The target is a helix-turn-helix protein from Nocardia, or possibly one domain of it: MTDDEPTTPATAVHHDQRRDVLTPARLVDKHGEYGQYGFTLGTLAYWRHIGYGPASFTLGRRVFYRRTDVEKWITEQEERTRRGGTAAA

The starting binder is an antibody Fv: VH: EVQLVQSGAEVKKPGESLKISCKGSGYDFTDNPIGWVRQMPGKGLEWMGIISPGDSLTRYSPSFQGQVTISADKSITTAYLQWSSLKASDTAMYYCARTVFTESGVTIILWGQGTLVTVSS VL: DIVMTQTPLSSPVTLGQPASISCRSSQSLVNKQGVNQLSWLQQRPGQPPRLLIYEASNRASGVPDRFSGSGAGTDFTLKISRVEAEDVGVYYCMQTVQTPYTFGGGTKVEIK

In silico complex, binder last:
């Protein structure tokens, strides 16, 4: 049964999501999964420096994000700034 | 060519408002925050604060919080520094500063030519 | 706030001779990536500041190799190996490890 089910094209990840680690380059890739948000390397670095934006961590000199932290932050921004979109009363 | 061009010198009286400008060109204005730095006559440099033009997110030095407003209009690649009520102690040269944030750190790489503000009765 | 202390306040120098400027910070300027967040700026008379050295020891584009930076942590030095007439001005160290960013008090280099 599971062998016959089609996989969705965007879900080729078969590893634990908590171990999915993103680089700043991947977040800013205009053709990548976060391209619609228009992040830039400079903006992400500024945000990290002032304590704003998705949670991040470092390994040596390199910066990384956990996918779950990026998604959480995006969701929090959407909820905090939402206008409209409620059903008409 | 990458440039920061500031508005011209100002002579004002105490209590007047003022908004000075810094126009960036030749680079992606939204990718590098613009800082503001004060230099009082004969004195050193003081960092006032910074704005990321893409989201207008600002950070002020505590010494300047509530004393000035830093803003930007990304559609015309311009950052602003403004006072609602000038004091004589605001007499100084004001520089805008292109600030690069990378994974390795933070560096001011380019300075505007400066705007001299003179406040006297 | 991180206090930045420069010495000397004034450095009169004979043309062609070396100059050395010290900058000390009240706390470490090493960021989370292990990089010293210390810049050296030059301000010639009547001009805006200009970046000379970033990350303690890297020369900015177009800066002559007679300028060199060294040091780490809390103790930093700018050296000019052979002072030229165009080097007259005030030199500042600046930390960018945390806001508010702060500068040293400046060192005036002049020809005697």
């Amino acid at each position: 049964m599971t062998d016959d089910e089609p996989t969705t094209p965007a879900t080729a990840v078969h590893h634990d999501q908590r171990r999915d680690v993103l680089t700043p380059a991947r977040l800013v890739d205009k053709h990548g999964e976060y391209g619609q948000y228009g992040f830039t390397l400079g903006t992400l670095a500024y945000w990290r420096h002032i304590g704003y934006g998705p949670a991040s961590f470092t390994l040596g000199r390199r910066v990384f994000y956990r996918r779950t932290d990026v998604e959480k932050w995006i969701t929090e921004q959407e909820e905090r700034t939402r206008r409209g979109g409620t059903a008409a009363a | 060519e990458v440039q920061l061009v500031q508005s011209g010198a100002e002579v004002k009286k105490p209590g007047e408002s003022l908004k000075i400008s810094c126009k960036g060109s030749g680079y992606d204005f939204t990718d590098n925050p613009i800082g503001w730095v004060r230099q009082m006559p004969g004195k050193g440099l003081e960092w006032m604060g910074i704005i990321s033009p893409g989201d207008s997110l600002t950070r002020y030095s505590p010494s300047f919080q509530g004393q000035v407003t830093i803003s930007a209009d990304k559609s015309i690649t311009t950052a602003y520094l403004q006072w609602s009520s000038l004091k004589a102690s605001d007499t100084a040269m004001y520089y805008c500063a292109r600030t690069v944030f990378t994974e390795s750190g933070v560096t001011i790489i380019l300075w505007g030519q400066g705007t001299l503000v003179t406040v006297s009765s | 706030d991180i206090v930045m202390t420069q010495t000397p306040l004034s450095s009169p120098v004979t043309l062609g001779q070396p100059a050395s400027i010290s900058c000390r910070s009240s706390q470490s300027l090493v960021n989370k990536q292990g990089v010293n967040q210390l810049s050296w700026l030059q301000q010639r008379p009547g001009q805006p500041p200009r970046l000379l050295i970033y990350e303690a020891s890297n020369r900015a584009s177009g800066v002559p190799d007679r300028f060199s930076g060294s040091g780490a942590g809390t103790d930093f030095t700018l050296k000019i190996s052979r002072v030229e007439a165009e080097d007259v001005g005030v030199y500042y160290c600046m930390q960018t490890v945390q806001t508010p960013y702060t500068f040293g008090g400046g060192t005036k280099v002049e020809i005697k």

Binder residues carry H: or L: for the heavy or light chain, and target residues have no prefix. Numbering runs sequentially along each chain and follows no antibody scheme. The structures and binding effects here may be plausible, but all are computed and none is measured.

The site centres on a helical stretch from G42 to I50. Y46 lies against H:P33, H:I50, H:S52, H:L57 and H:F101, while H49 meets H:F101, H:V106 and L:Y101. Around them, H:D31 hydrogen-bonds to T40 and the G42 backbone, H:D55 to W47, and H:R59 to the I50 backbone. Further along the target, R61 rests against L:Q33 and V63 against H:E103. Each round modifies the template, the best design so far.

Round 1 makes the substitution H:T102K in CDR-H3 and is predicted to leave binding about the same. Threonine only grazes A45, and the longer, charged lysine does no more. The L:Q33 backbone picks up a hydrogen bond to R61 without evident benefit, and the starting design remains the template.

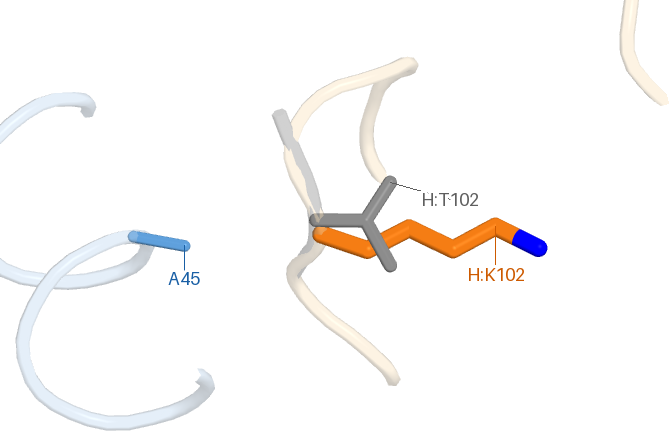
H:T102K beside A45, with the old side chain gray, the new one orange and the target blue. In every panel, a dashed line is a polar contact in that particular model; some don't hold up in repeat predictions, and the text doesn't count them.

Round 2 pairs H:I50V with H:T58Y in CDR-H2 and is predicted to weaken binding. Valine, one carbon shorter, hardly reaches Y46, where isoleucine packs well, and tyrosine at H:58 stays as marginal as threonine. L:Y101 also loses its packing against H49, although the L:Q33 backbone bonds to R61. Looser packing around the two target rings is a reasonable explanation, but neither substitution is tested alone.

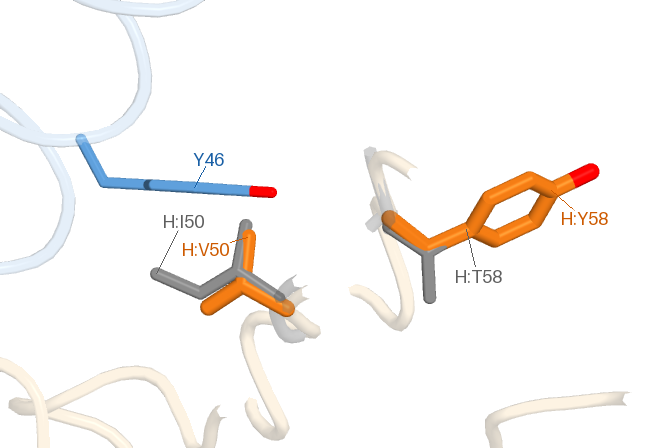
H:I50V and H:T58Y with Y46.

In round 3, H:E103W in CDR-H3 is predicted to impair binding. The glutamate lies against V63, whereas the tryptophan cannot be placed reliably. The indole may be too bulky here, though that is only a guess.

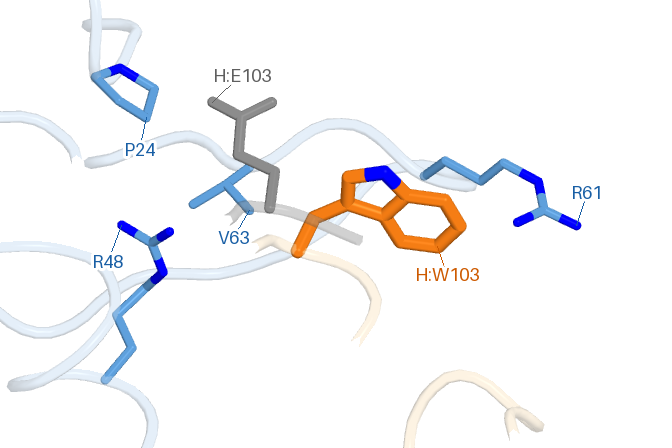
H:E103W among P24, R48, R61 and V63.

Round 4 tries H:P33E in CDR-H1, which is predicted to weaken binding greatly. Proline offers Y46 a compact nonpolar surface and restrains its own loop. Glutamate has no dependable modelled position, but would presumably give up both properties while bringing a charge close to the ring.

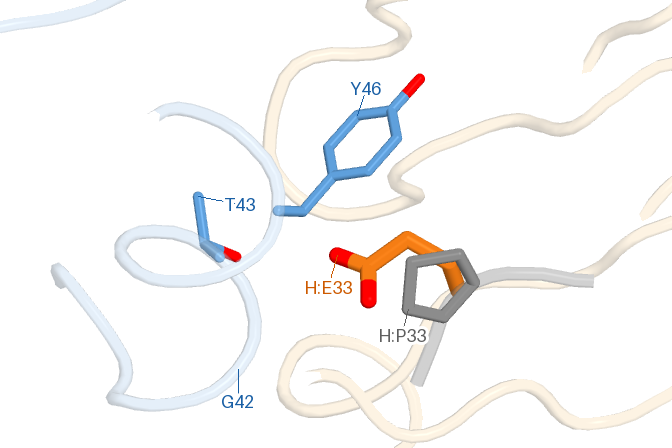
H:P33E near G42, T43 and Y46.

H:S52Y, in round 5, is predicted to impair binding severely. This small CDR-H2 serine sits against Y46, and where the tyrosine would go is uncertain. With so many binder residues already around Y46, there may be no room for a rigid aromatic ring.

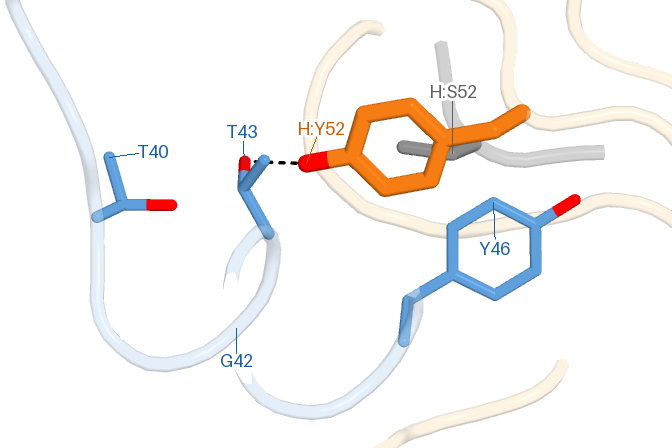
H:S52Y with T40, G42, T43 and Y46.

Round 6 combines H:L57R in CDR-H2 with H:V106I in CDR-H3, and the pair is predicted to weaken binding sharply. The leucine contacts Y46, I50 and Y52 and bonds to Y46 through its backbone, while the valine lies against H49. Neither replacement settles into a trustworthy position. Arginine seems a poor match for that largely nonpolar patch, but crowding by the isoleucine could also contribute.

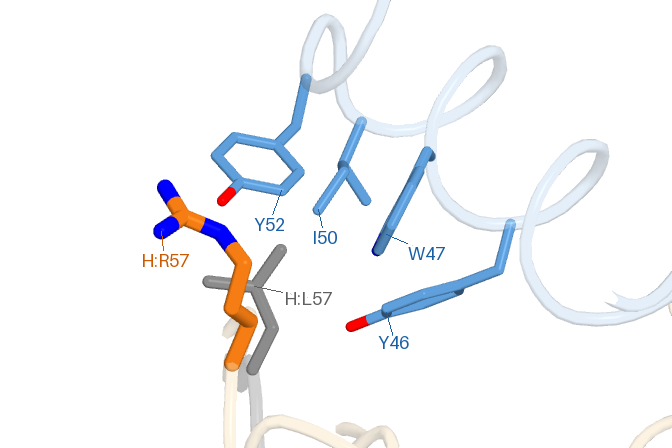
H:L57R with Y46, W47, I50 and Y52.

Round 7 brings L:Q33N in CDR-L1 and L:N58T in CDR-L2, which together are predicted to impair binding. Shortening the amide side chain reduces its packing against R61 to a glancing contact, and L:Y101 no longer packs against H49. Neither residue at L:58 consistently reaches the target, so L:Q33N is the likelier cause, though an indirect effect remains possible.

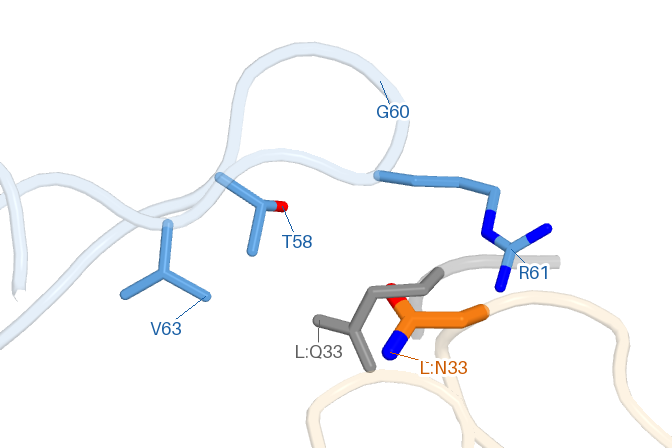
L:Q33N near T58, G60, R61 and V63.

For round 8, H:V106T with L:G34D, predicted binding is essentially unchanged. Threonine keeps only a trace of valine's contact with H49, while the new CDR-L1 aspartate forms a salt bridge with R61. A loss and a gain may cancel, or both may be minor. Neither substitution is kept.

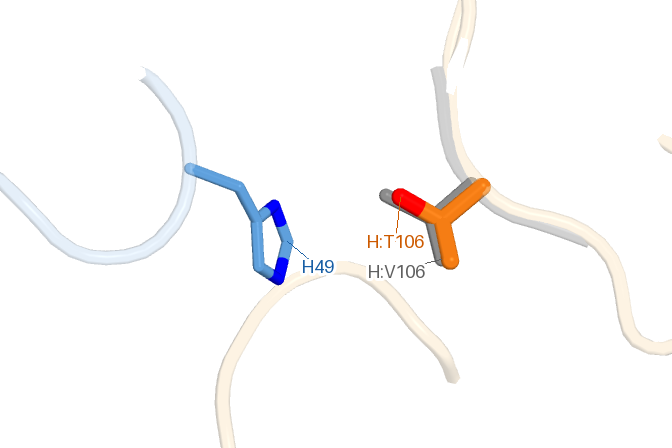
H:V106T beside H49.

Round 9 introduces L:V35I in CDR-L1 and L:T99S in CDR-L3, with little effect on predicted binding. Their faint contacts, with R61 and H49 respectively, disappear. So do the bond from the H:L57 backbone to Y46 and the hold of L:Y101 on H49. The contacts do not explain why this costs so little, and the template stays as it is.

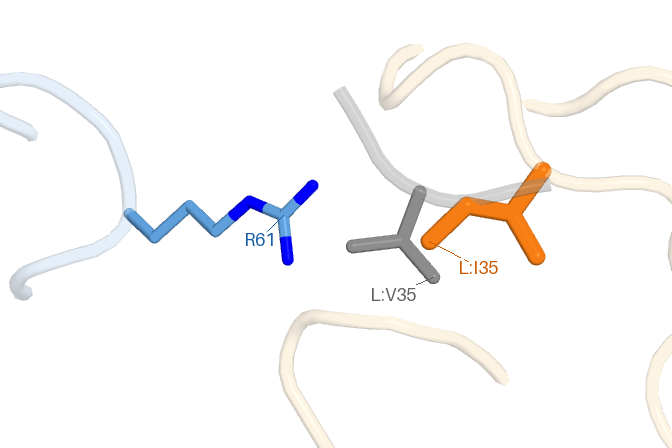
L:V35I beside R61.

In round 10, L:Y101A in CDR-L3 is predicted to weaken binding. Tyrosine both packs against H49 and hydrogen-bonds to it, a natural pairing for a histidine, which is flat yet polar. Alanine makes no lasting contact, and the H:L57 backbone bond to Y46 goes too, suggesting that the effect spreads across the interface.

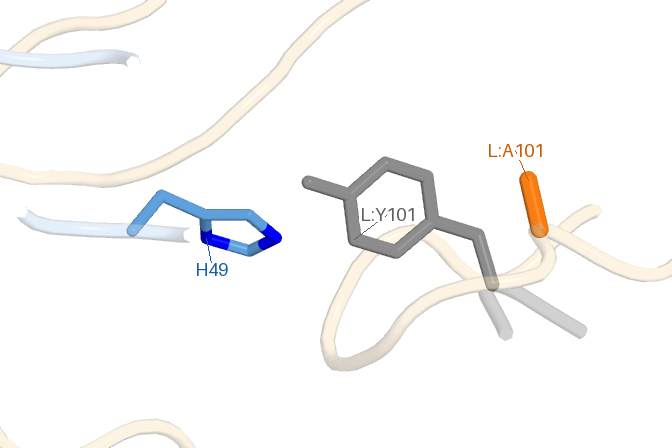
L:Y101A beside H49.

Round 11 tests L:T99L, which is predicted to strengthen binding. Threonine only brushes H49, whereas leucine brushes I50 as well. A longer nonpolar side chain may begin to cover that isoleucine, which the serine of round 9 does not reach, although such light contacts are a thin explanation. This design becomes the template.

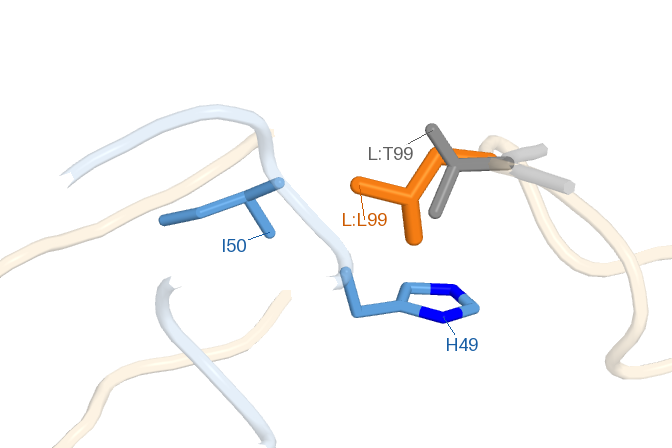
L:T99L with H49 and I50.

On that background, round 12 adds H:S52E and is predicted to improve binding. Glutamate retains the contact with Y46 and extends to T43, packing against it and forming a hydrogen bond. Unlike the tyrosine tried here, it is slender and flexible, which may let it pass the ring and reach a polar partner.

The neighbours adjust: H:L57 takes over packing against W47 from H:D55, H:D31 loses its bond to the G42 backbone, and H:E103 comes away from V63. H:S52E joins L:T99L in the template.

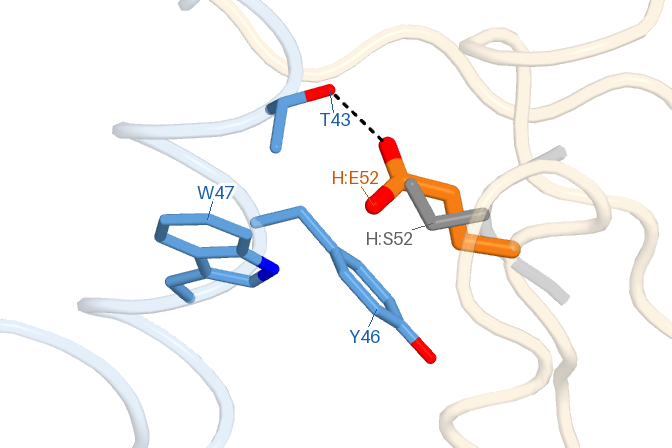
H:S52E with T43, Y46 and W47.

Round 13 changes adjacent CDR-H3 residues, H:T102V and H:E103M, and is predicted to impair binding. Valine grazes A45 just as threonine does. Methionine packs against P24 and V63, where the glutamate now only skims P24 and R48. The added packing is evidently not enough, perhaps because a negative charge near R48 is worth more. That would fit round 3, although the valine's share is unknown.

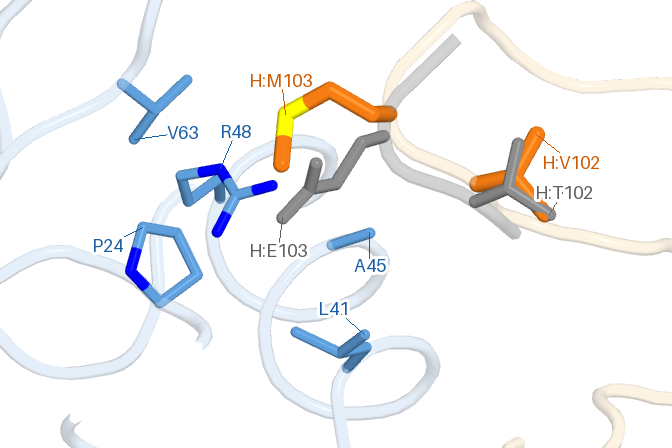
H:E103M and H:T102V among P24, L41, A45, R48 and V63.

Round 14 repeats L:Y101A on the current template, where it is predicted to weaken binding greatly. The tyrosine's hydrogen bond and packing with H49 vanish again. L:L99 now leans on H49, H:L57 packs against Y46 and H:D31 regains the G42 backbone, yet these gains do not compensate. A nonpolar neighbour alone seems unable to give H49 what tyrosine does.

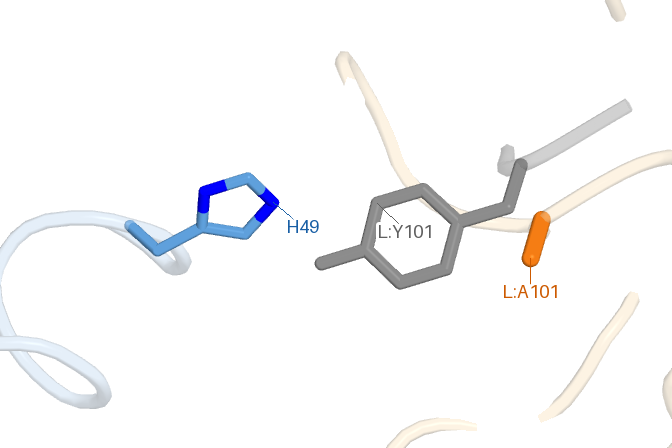
L:Y101A and the target's H49.

With L:Q33D, round 15 is predicted to impair binding severely. In this template the glutamine lightly touches T58, R61 and V63, while aspartate packs against R61 and bonds to it through its own backbone. Locally that looks attractive, especially for an acid beside an arginine. H:D31 does lose its hydrogen bond to T40, but the contacts hardly account for so large a penalty.

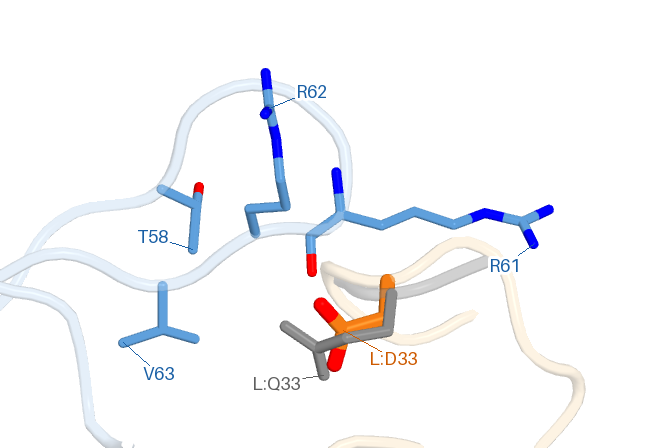
L:Q33D near T58, R61, R62 and V63.

In round 16, H:P33I is predicted to weaken binding. Isoleucine packs against Y46 as proline does, but H:E52 gives up its packing with T43 and gains a hydrogen bond to W47. Taken with the glutamate of round 4, this suggests that proline's shape or backbone restraint matters beyond its nonpolar character.

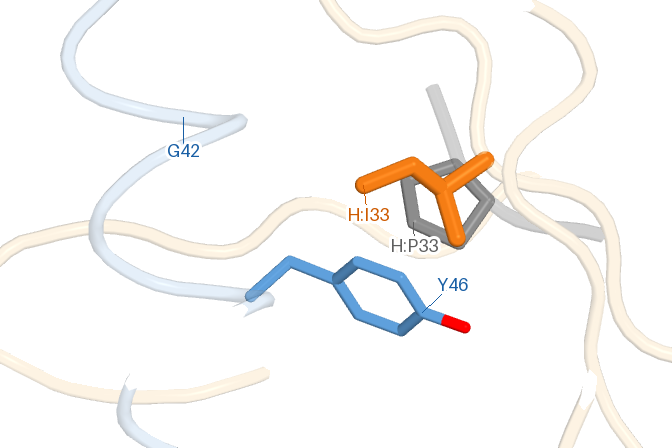
H:P33I with G42 and Y46.

Round 17 couples H:L57I with H:T58S in CDR-H2, and together they are predicted to strengthen binding. Isoleucine preserves the backbone bond to Y46 and the contact with Y52, but packs against Y46 in place of W47 and I50. Serine, like threonine, scarcely meets Y46. Branching nearer the backbone may fit the tyrosines better, though the serine could also help by altering the loop. Both substitutions enter the template.

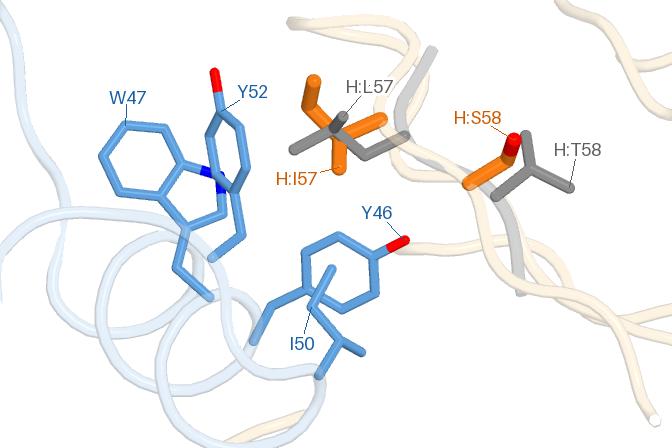
H:L57I and H:T58S with Y46, W47, I50 and Y52.

Round 18 makes L:V97I and L:Y101F in CDR-L3, a combination predicted to weaken binding sharply. Phenylalanine still packs against H49 but lacks the hydroxyl for the hydrogen bond. Position L:97 goes from a faint contact to a backbone bond with H49, and L:L99 shifts from I50 onto H49.

In the heavy chain, H:D31 gains packing against T40, but H:E52 loses its packing with T43 and H:D55 its bond to W47. The missing hydroxyl is a natural suspect given the alanine results, although its effect cannot be separated from that of L:V97I.

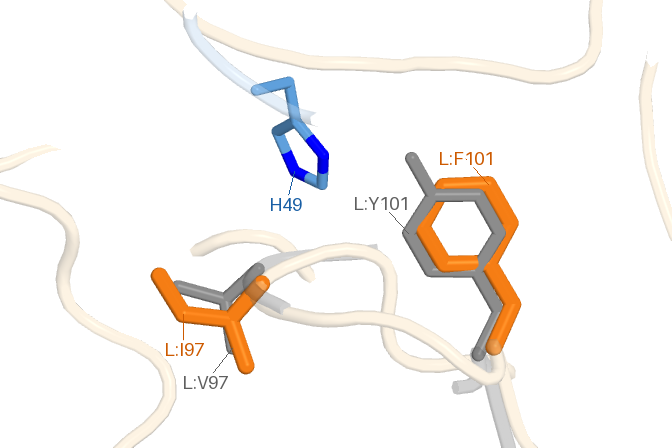
L:Y101F and L:V97I around H49.

The best design overall is that of round 17, which carries H:S52E, H:L57I, H:T58S and L:T99L: VH: EVQLVQSGAEVKKPGESLKISCKGSGYDFTDNPIGWVRQMPGKGLEWMGIIEPGDSISRYSPSFQGQVTISADKSITTAYLQWSSLKASDTAMYYCARTVFTESGVTIILWGQGTLVTVSS VL: DIVMTQTPLSSPVTLGQPASISCRSSQSLVNKQGVNQLSWLQQRPGQPPRLLIYEASNRASGVPDRFSGSGAGTDFTLKISRVEAEDVGVYYCMQTVQLPYTFGGGTKVEIK

Together these substitutions are predicted to improve binding greatly over the start, and the interface is modelled with confidence. In that model H:E103 forms a salt bridge with R48, L:L99 packs against I50, and L:Q33 hydrogen-bonds to the R61 backbone.

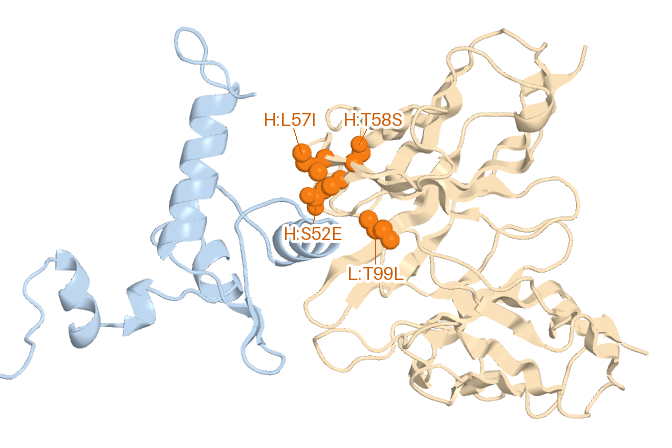
The whole final complex, with the target pale blue, the binder pale orange and the side chains that differ from the start as orange spheres.

Against this target, the predictions favor a close, mostly nonpolar enclosure for Y46: proline at H:33, isoleucine at H:50 and H:57, and phenylalanine at H:101, which also spans A45 and H49. For H49 they favor tyrosine at L:101, offering both a ring and a hydrogen bond, with H:V106 alongside. Leucine at L:99 suits the neighbouring I50.

Around that core they favor polar side chains of suitable reach, most clearly glutamate at H:52 for T43, along with glutamate at H:103 near R48 and glutamine at L:33 near R61. H:D55 and H:R59 supply hydrogen bonds to W47 and the I50 backbone, although they, like H:F101, are never varied.

The predictions argue against replacing H:P33, putting large aromatics at H:52 or H:103, truncating L:Y101 or shortening L:Q33. Less directly, they discourage a positive charge at H:57, a smaller residue at H:50 and loss of the L:Y101 hydroxyl. They also give little reason to pursue a new contact for its own sake, since several designs gain one while their predicted binding stays level or falls.